User: Which surface of the target does this nanobody cover? The target is large ribosomal subunit protein uL29 from the Parcubacteria group.

Target sequence: MDFQDISKKSKEDLQTLLSEQREELRELRFKLAANQLKSVRKVRVARNTIARIQTRLKQMQSEETTTA

Starting nanobody: QVQLQESGGGLVQAGGSLRLSCAASGHSISRYAMGWFRQAPGKEREFVGAILRLSGATSYADSVKDRFTISRDNAKNTVYLEMNNLKPEDTAVYYCAADEIIPAGDYRPEDFDYWGQGTQVTVSS

Co-folded model of the target and the binder:
Amino acid sequence: MDFQDISKKSKEDLQTLLSEQREELRELRFKLAANQLKSVRKVRVARNTIARIQTRLKQMQSEETTTA
Amino acid sequence: QVQLQESGGGLVQAGGSLRLSCAASGHSISRYAMGWFRQAPGKEREFVGAILRLSGATSYADSVKDRFTISRDNAKNTVYLEMNNLKPEDTAVYYCAADEIIPAGDYRPEDFDYWGQGTQVTVSS
């Protein structure tokens, strides 16, 4: 999922996706700690996506406060 | 072990539409993130689109964005790829893939443990 896909999603959709990615990151970290994770790359992908969603949500919050 | 079988491929004229199916057996698809990949002759397998396990969020490669749609039907244990406005460059073998944990973002074939055998799509001009 790239930045353009994130920029088109609603705030509600981004919050749902963020919750999912946080849960998946927890599952990945659990598997990593148990030596059961084949693709460590997935951890980096999850962290990057979470950061991108958080950045977009923060941007949207700033836009909302300037419209009043 | 989940087993995946694609169907619905064939020959279609440019501008046409086609729907691919990926039937799963052995396990419910609700346990998996599902993806579609394709491989044209002489090229590497490339990402087409994915649907996430929990949110149901979809993501697509730029080359197919707004033309292809992924959906899932848990009752039929099947994932679909609806392809509209097909172009000759969409010609490829299309593969269904699954994995229990696929984070949103940079999707690669090595991230998926389970694969179907593929179905041929040929788009004529």
């Amino acid at each position: 999922m790239d930045f353009q896909d994130i920029s088109k999603k609603s705030k509600e959709d981004l919050q749902t996706l963020l919750s999912e990615q946080r849960e998946e990151l927890r599952e990945l970290r659990f598997k990593l700690a148990a030596n059961q994770l084949k693709s460590v790359r997935k951890v980096r992908v999850a962290r990057n996506t979470i950061a991108r969603i958080q950045t977009r949500l923060k941007q949207m919050q700033s836009e909302e406060t300037t419209t009043a | 072990q989940v087993q995946l079988q694609e169907s619905g491929g064939g020959l279609v004229q440019a501008g046409g539409s086609l729907r691919l199916s990926c039937a799963a057996s052995g396990h419910s698809i609700s346990r998996y993130a599902m993806g579609w990949f394709r491989q044209a002759p002489g090229k590497e397998r490339e990402f087409v689109g994915a649907i996430l396990r929990l949110s149901g969020a979809t993501s697509y490669a730029d080359s197919v964005k707004d033309r292809f749609t992924i959906s899932r039907d848990n009752a039929k244990n099947t994932v679909y790829l609806e392809m509209n406005n097909l172009k000759p460059e969409d010609t490829a073998v299309y593969y269904c893939a699954a994995d229990e944990i696929i984070p949103a973002g940079d999707y690669r074939p090595e991230d998926f443990d389970y694969w179907g055998q593929g179905t041929q799509v040929t788009v004529s001009s």

Advisor: A mostly helical face. Numbering sequentially along each chain, the binder's CDR2 meets the target's acidic Glu20 and Glu27, while CDR3 reaches across Leu28 and Val45 to the basic Lys38, Arg41 and Lys42. All structures and outcomes here are computed predictions, untested by experiment.

User: The first trial changes binder Leu52, which rests against the target's Glu20, to Tyr. What happens to binding?

Advisor: It likely goes down. Tyr only grazes Glu20, and several polar contacts vanish, including the backbone hydrogen bond from binder Ser55 to Glu20. The larger ring may nudge the binder out of position. The starting design stays the current lead.

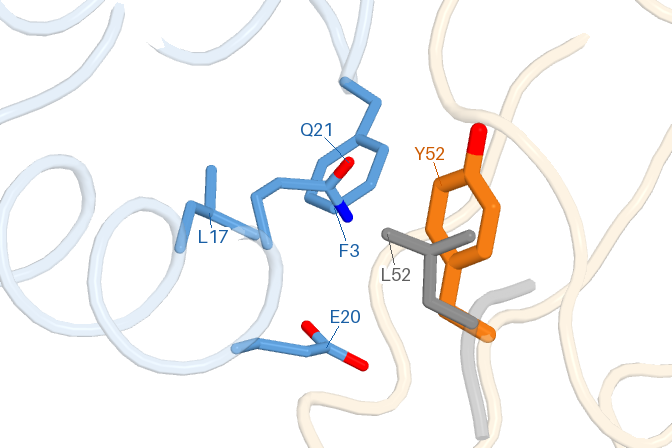
Binder Leu52 to Tyr near target Leu17, Glu20 and Gln21, with the old side chain gray, the new one orange and target residues blue. In every panel, a dashed line is a polar contact in that particular model; only those that persist from model to model count as bonds in the text.

User: Next come Ser55 to His, Ser59 to Phe and Asp106 to Leu. On the target, Ser55 hydrogen-bonds to Glu20, Ser59 brushes Met1 and Asp5, and Asp106 forms a salt bridge with Arg41. In which direction do these push binding?

Advisor: Downward, by prediction. His keeps only the backbone bond to Glu20, though it packs there and on target Thr16. Phe and Leu make glancing contact. Losing polar partners for Glu20 and Arg41 may be the cost.

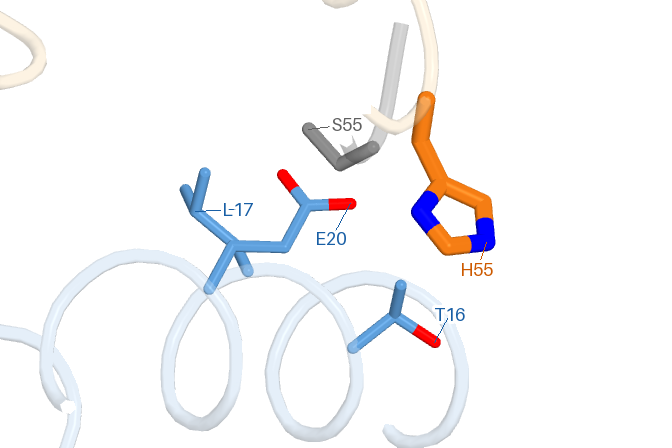
Binder Ser55 to His beside target Thr16, Leu17 and Glu20.

User: Good or bad for binding: Leu54 to Asn, Ala104 to Asn and Arg108 to Gln? Leu54 lies on the target's Glu20, and Arg108 on its Arg41. Ala104 touches target Met1 and bonds through its backbone to Gln21 and Thr49.

Advisor: Very bad, in the model, which finds no reliable binding arrangement. Asn104 might crowd the backbone bonds, but the three effects cannot be separated.

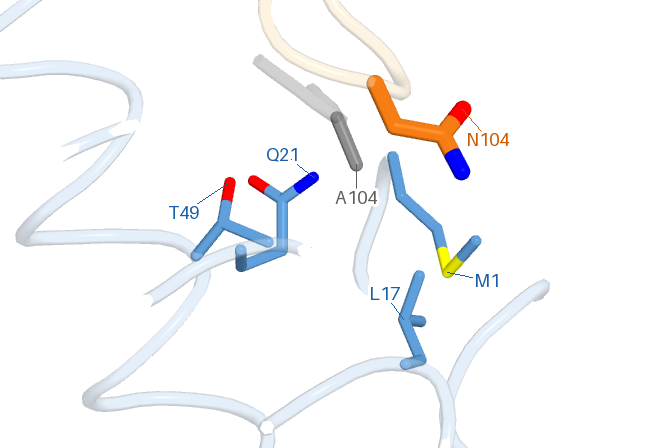
Binder Ala104 to Asn with target Met1, Gln21 and Thr49.

User: Binder Ile101 packs against the target's Glu24, Glu27, Leu28 and Lys31, with a backbone bond to Lys42. Say whether Ile101 to Leu raises binding.

Advisor: It is predicted to, and this becomes the current lead. Leu keeps those contacts except Glu24, which gains a salt bridge with binder Arg53. Branching farther from the backbone may preserve the hydrophobic fit while freeing Glu24.

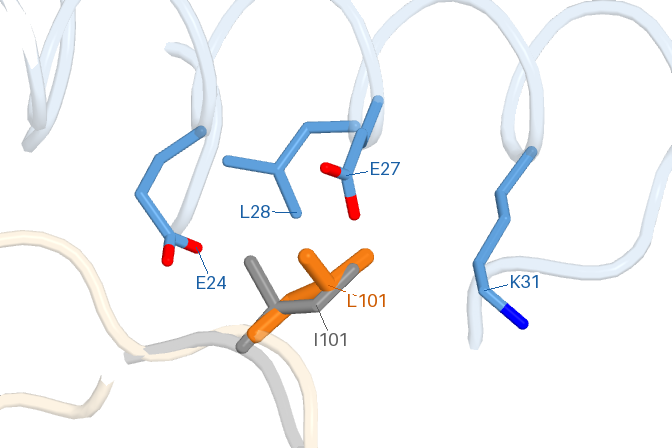
Binder Ile101 to Leu among target Glu24, Glu27, Leu28 and Lys31.

User: Now Asp99 to Ala, Leu101 to Tyr and Asp113 to Lys. Asp99 pairs with the target's Lys42, Leu101 sits by its Leu28, and Asp113 now just skims its Lys38. Does this variant hold on as well as before?

Advisor: No, it is expected to hold far less well, with no dependable placement. Removing two acids and adding a lysine beside a basic patch could hurt, as could the bulky Tyr.

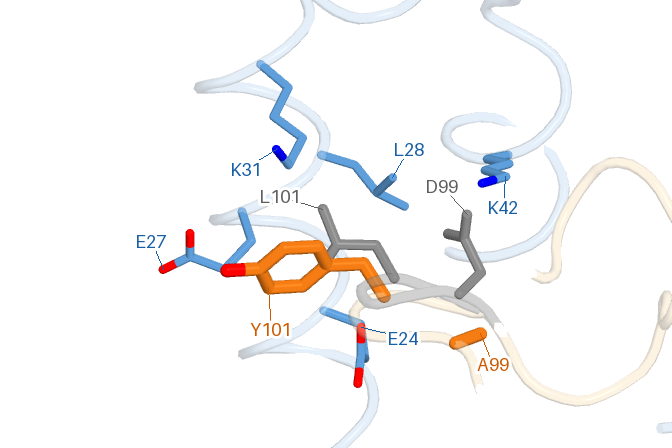
Binder Leu101 to Tyr and Asp99 to Ala with target Leu28, Lys31 and Lys42.

User: What happens with Met34 to Phe, Ala57 to Phe and Ala104 to Gly? Met34, in CDR1, has no lasting target contact. Ala57 grazes the target's Leu17, and Ala104 touches its Met1.

Advisor: Binding likely goes up, and all three enter the current lead. Phe57 spreads over target Asp13, Thr16 and Leu17, Gly104 keeps the backbone bonds to Gln21 and Thr49, and Phe34 stays off the interface. Binder Arg53 loses its bridge to target Glu27. The ring's added packing plausibly helps, though no substitution is isolated.

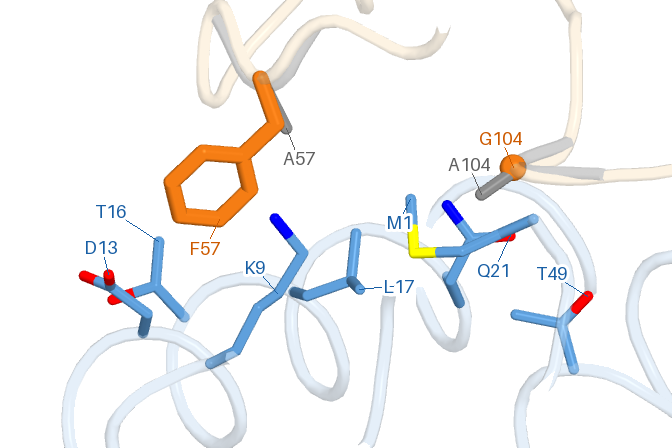
Binder Ala104 to Gly and Ala57 to Phe with target Asp13, Thr16, Leu17, Gln21 and Thr49.

User: Which way do Ser55 to Lys, Gly105 to Asn and Asp111 to Pro push binding? Ser55 bonds to the target's Glu20, and Gly105 brushes its Met1, Val45 and Thr49. Asp111 engages target Ser39, Arg41 and Lys42.

Advisor: Sharply downward, in the prediction, and no convincing complex forms. Proline has neither a negative charge nor a backbone NH, so it could dismantle Asp111's network, though the other substitutions may contribute.

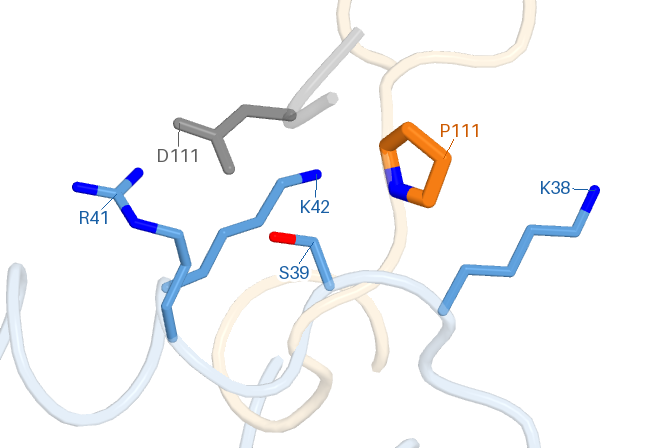
Binder Asp111 to Pro, overlaid on the earlier design's pose, near target Ser39, Arg41 and Lys42.

User: Good or bad: Leu54 to Gly with Asp106 to Thr? Leu54 packs on the target's Glu20 and bonds to it through the backbone. Asp106 bridges to target Arg41 and touches Val45.

Advisor: Good, as modelled, so both join the current lead. Gly54 hardly meets Glu20, and binder Leu52 stops packing there, but Thr106 hydrogen-bonds to Arg41. Binder Arg53 regains target Glu27, and binder Pro103 reaches target Leu28. The loops may settle better, with Thr supplying a polar partner that Leu106 could not.

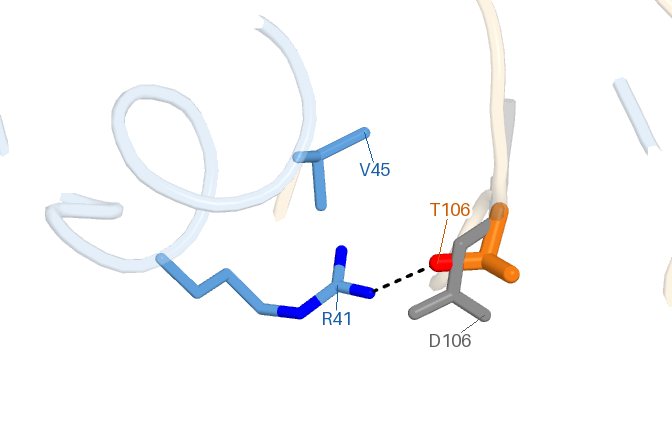
Binder Asp106 to Thr beside target Arg41 and Val45.

User: Binder Arg53 now forms salt bridges with the target's Glu24 and Glu27. Say whether Arg53 to Asn raises binding.

Advisor: It doesn't; predicted binding falls. Asn only skims target Glu20 and Glu24, and binder Glu100 loses a bridge to target Lys31. This acidic patch seems to want a long, positive side chain.

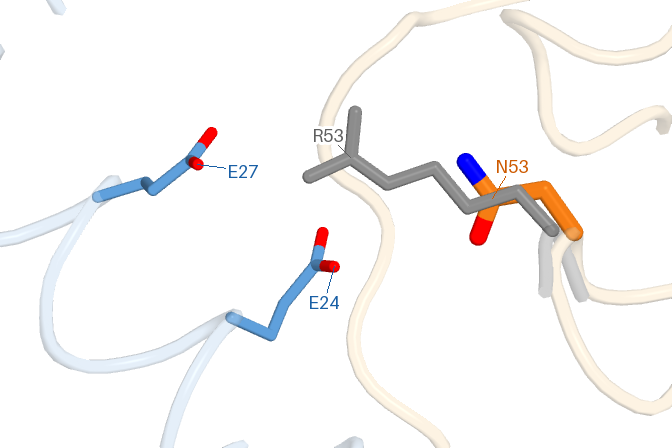
Binder Arg53 to Asn facing target Glu24 and Glu27.

User: Next are Phe57 to Leu, Asp99 to Leu and Gly105 to Pro. On the target, Phe57 now covers Met1, Lys9, Asp13, Thr16 and Leu17, Asp99 pairs with Lys42, and Gly105 grazes Val45 and Thr49. Does the variant hold on as well?

Advisor: No, the computed hold is much weaker, and its position is uncertain. A lost ring, a lost salt bridge and a stiffened loop are all possible causes.

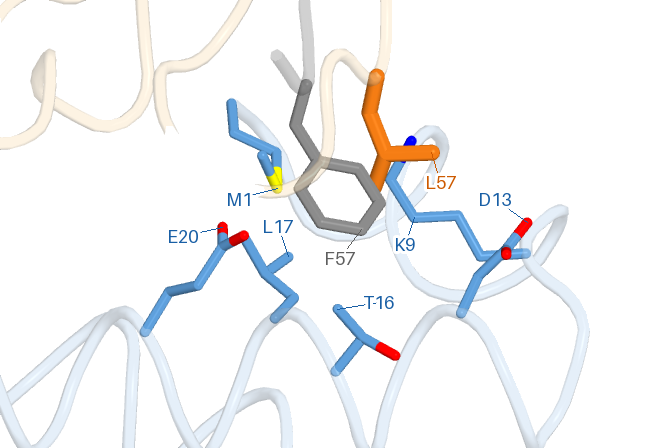
Binder Phe57 to Leu near target Lys9, Asp13, Thr16 and Leu17.

User: What happens with Gly104 to Asp and Gly105 to Arg? The first bonds to the target's Gln21 and Thr49, and the second lightly touches its Val45 and Thr49.

Advisor: Binding likely drops steeply. Both new residues contact target Met1 instead, and the bonds to Gln21 and Thr49 disappear. Binder Pro103 also leaves target Leu28. This turn probably needs small residues to approach the helices closely.

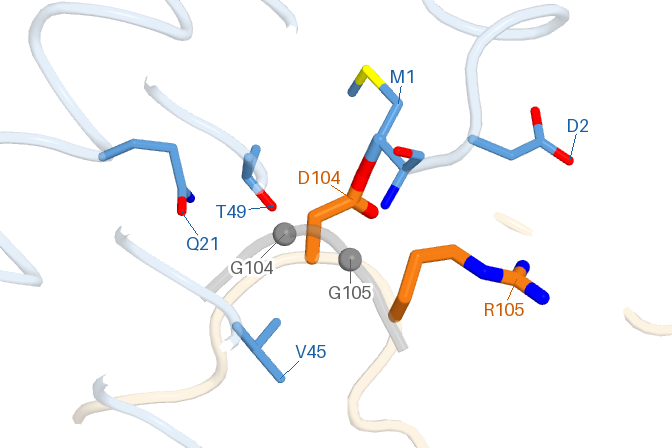
Binder Gly104 to Asp and Gly105 to Arg with target Met1, Gln21, Val45 and Thr49.

User: In which direction do Leu52 to Ile and Asp113 to Gly push binding? Leu52 now only brushes the target's Leu17 and Gln21, and Asp113 its Lys38.

Advisor: Downward, the model suggests. Ile grazes target Leu17 and Glu20, Gly makes no lasting contact, and binder Glu100 loses target Lys31. Such faint contacts at the substituted positions do little to explain the decline.

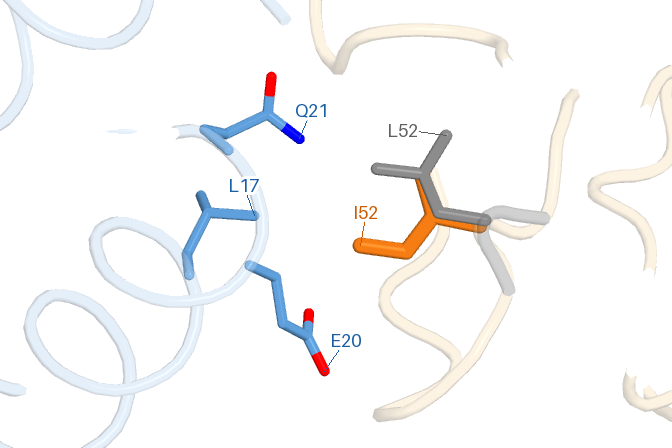
Binder Leu52 to Ile near target Leu17, Glu20 and Gln21.

User: Good or bad: Phe57 to Leu with Pro103 to Trp? Phe57 covers the patch around the target's Leu17, and Pro103 nestles against its Leu28, Lys42, Val45 and Ala46.

Advisor: Very bad, by prediction, with no trustworthy docking. Trp may be too large for proline's niche, and Leu may cover less than Phe.

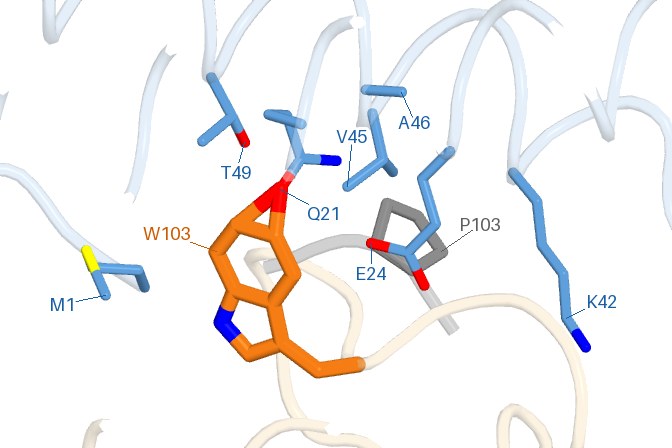
Binder Pro103 to Trp with target Lys42, Val45 and Ala46.

User: Say whether Phe57 to Asn with Arg108 to Ser raises binding. Phe57 occupies that same patch, while Arg108 lies against the target's Arg41 despite their like charges.

Advisor: It doesn't; it is expected to lower it. Asn trades the broad patch for target Phe3. Ser108 still packs on Arg41, joined by binder Glu110. Any relief from repulsion seems outweighed by the lost aromatic packing.

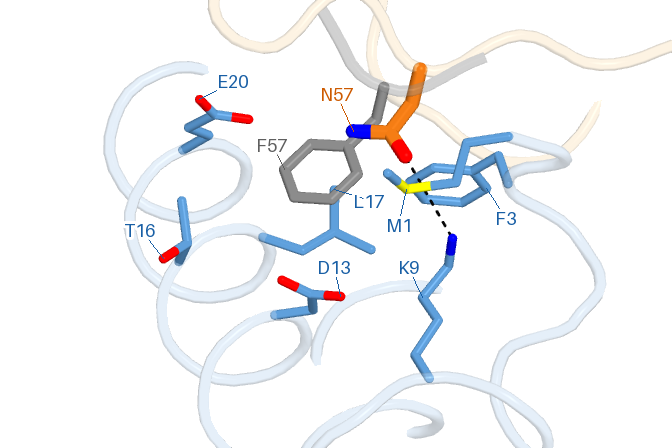
Binder Phe57 to Asn near target Phe3, Asp13, Thr16 and Leu17.

User: Binder Leu101 packs on the target's Glu27, Leu28 and Lys31. Does the Leu101 to Trp variant hold on as well as before?

Advisor: No, it is predicted to hold far less well. Trp keeps those contacts and adds target Glu23 and Glu24, but binder Arg53 loses both salt bridges. The ring probably intrudes on Arg53's space, so more contact here comes at a price.

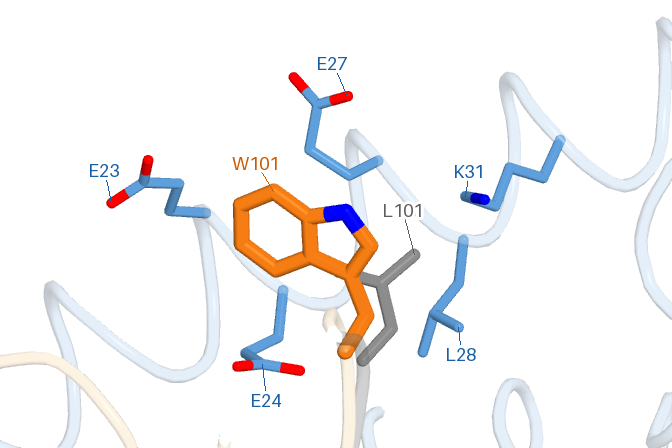
Binder Leu101 to Trp among target Glu23, Glu24, Glu27, Leu28 and Lys31.

User: What happens with Phe57 to Val, Tyr107 to Arg and Asp113 to Ile? Phe57 lies over the target's Leu17 patch, Tyr107 has no persistent contact, and Asp113 skims target Lys38.

Advisor: Binding likely goes far down. Val retains only Leu17, Arg brushes target Met1 and Asp2, and Ile makes no steady contact. Binder Glu100, Pro103 and Thr106 lose target Lys31, Leu28 and Arg41, respectively. Reduced coverage and an unsettled CDR3 may both matter.

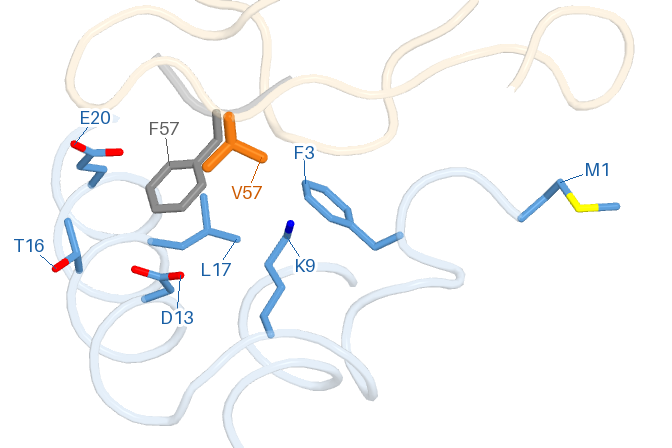
Binder Phe57 to Val near target Lys9, Asp13, Thr16 and Leu17.

User: Which way does Pro103 to Gly push binding? Pro103 fits against the target's Leu28, Lys42, Val45 and Ala46.

Advisor: Strongly downward, as computed. Gly makes a backbone bond to target Glu24 but gives up all that packing. Proline probably both fills the niche and steadies the loop.

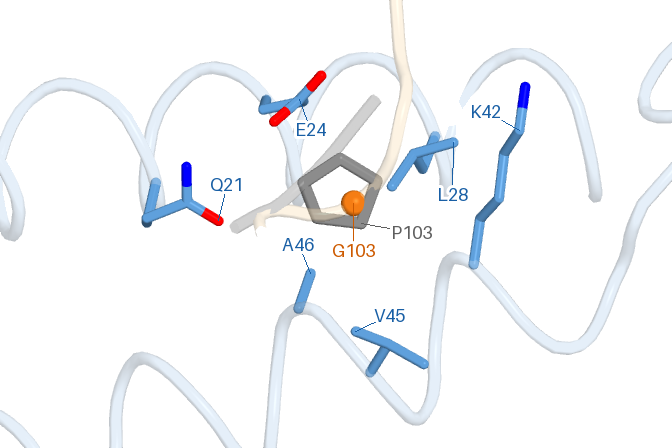
Binder Pro103 to Gly with target Glu24, Leu28, Lys42, Val45 and Ala46.

User: Which design is best overall?

Advisor: The current lead, carrying Met34 to Phe, Leu54 to Gly, Ala57 to Phe, Ile101 to Leu, Ala104 to Gly and Asp106 to Thr. It is predicted to bind far better than the start, with a confidently modelled interface.

Its sequence: QVQLQESGGGLVQAGGSLRLSCAASGHSISRYAFGWFRQAPGKEREFVGAILRGSGFTSYADSVKDRFTISRDNAKNTVYLEMNNLKPEDTAVYYCAADELIPGGTYRPEDFDYWGQGTQVTVSS

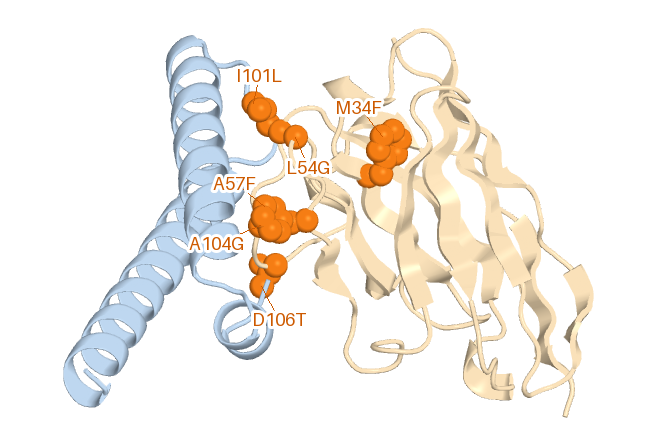
The whole final complex, with the target pale blue, the binder pale orange and side chains that differ from the start as orange spheres.

User: What does this target want from a binder?

Advisor: The predictions favor a compact hydrophobic center, with binder Leu101 and Pro103 against the target's Leu28 and Val45, and a small residue at binder position 104 whose backbone reaches target Gln21 and Thr49. Around it they favor matched charges, with binder Arg53 facing target Glu24 and Glu27, and binder Asp99, Glu100 and Asp111 facing target Lys42, Lys31 and Arg41. Binder Ser55 and Thr106 supply hydrogen bonds to target Glu20 and Arg41, while an aromatic ring at binder position 57 covers the patch around target Leu17.

Substitutions made singly argue against Tyr at binder position 52, Asn at 53, Trp at 101 and Gly at 103. Combined substitutions suggest, less firmly, avoiding larger residues at 104 and 105, the loss of Phe57, and removal of the acids at 99 and 111.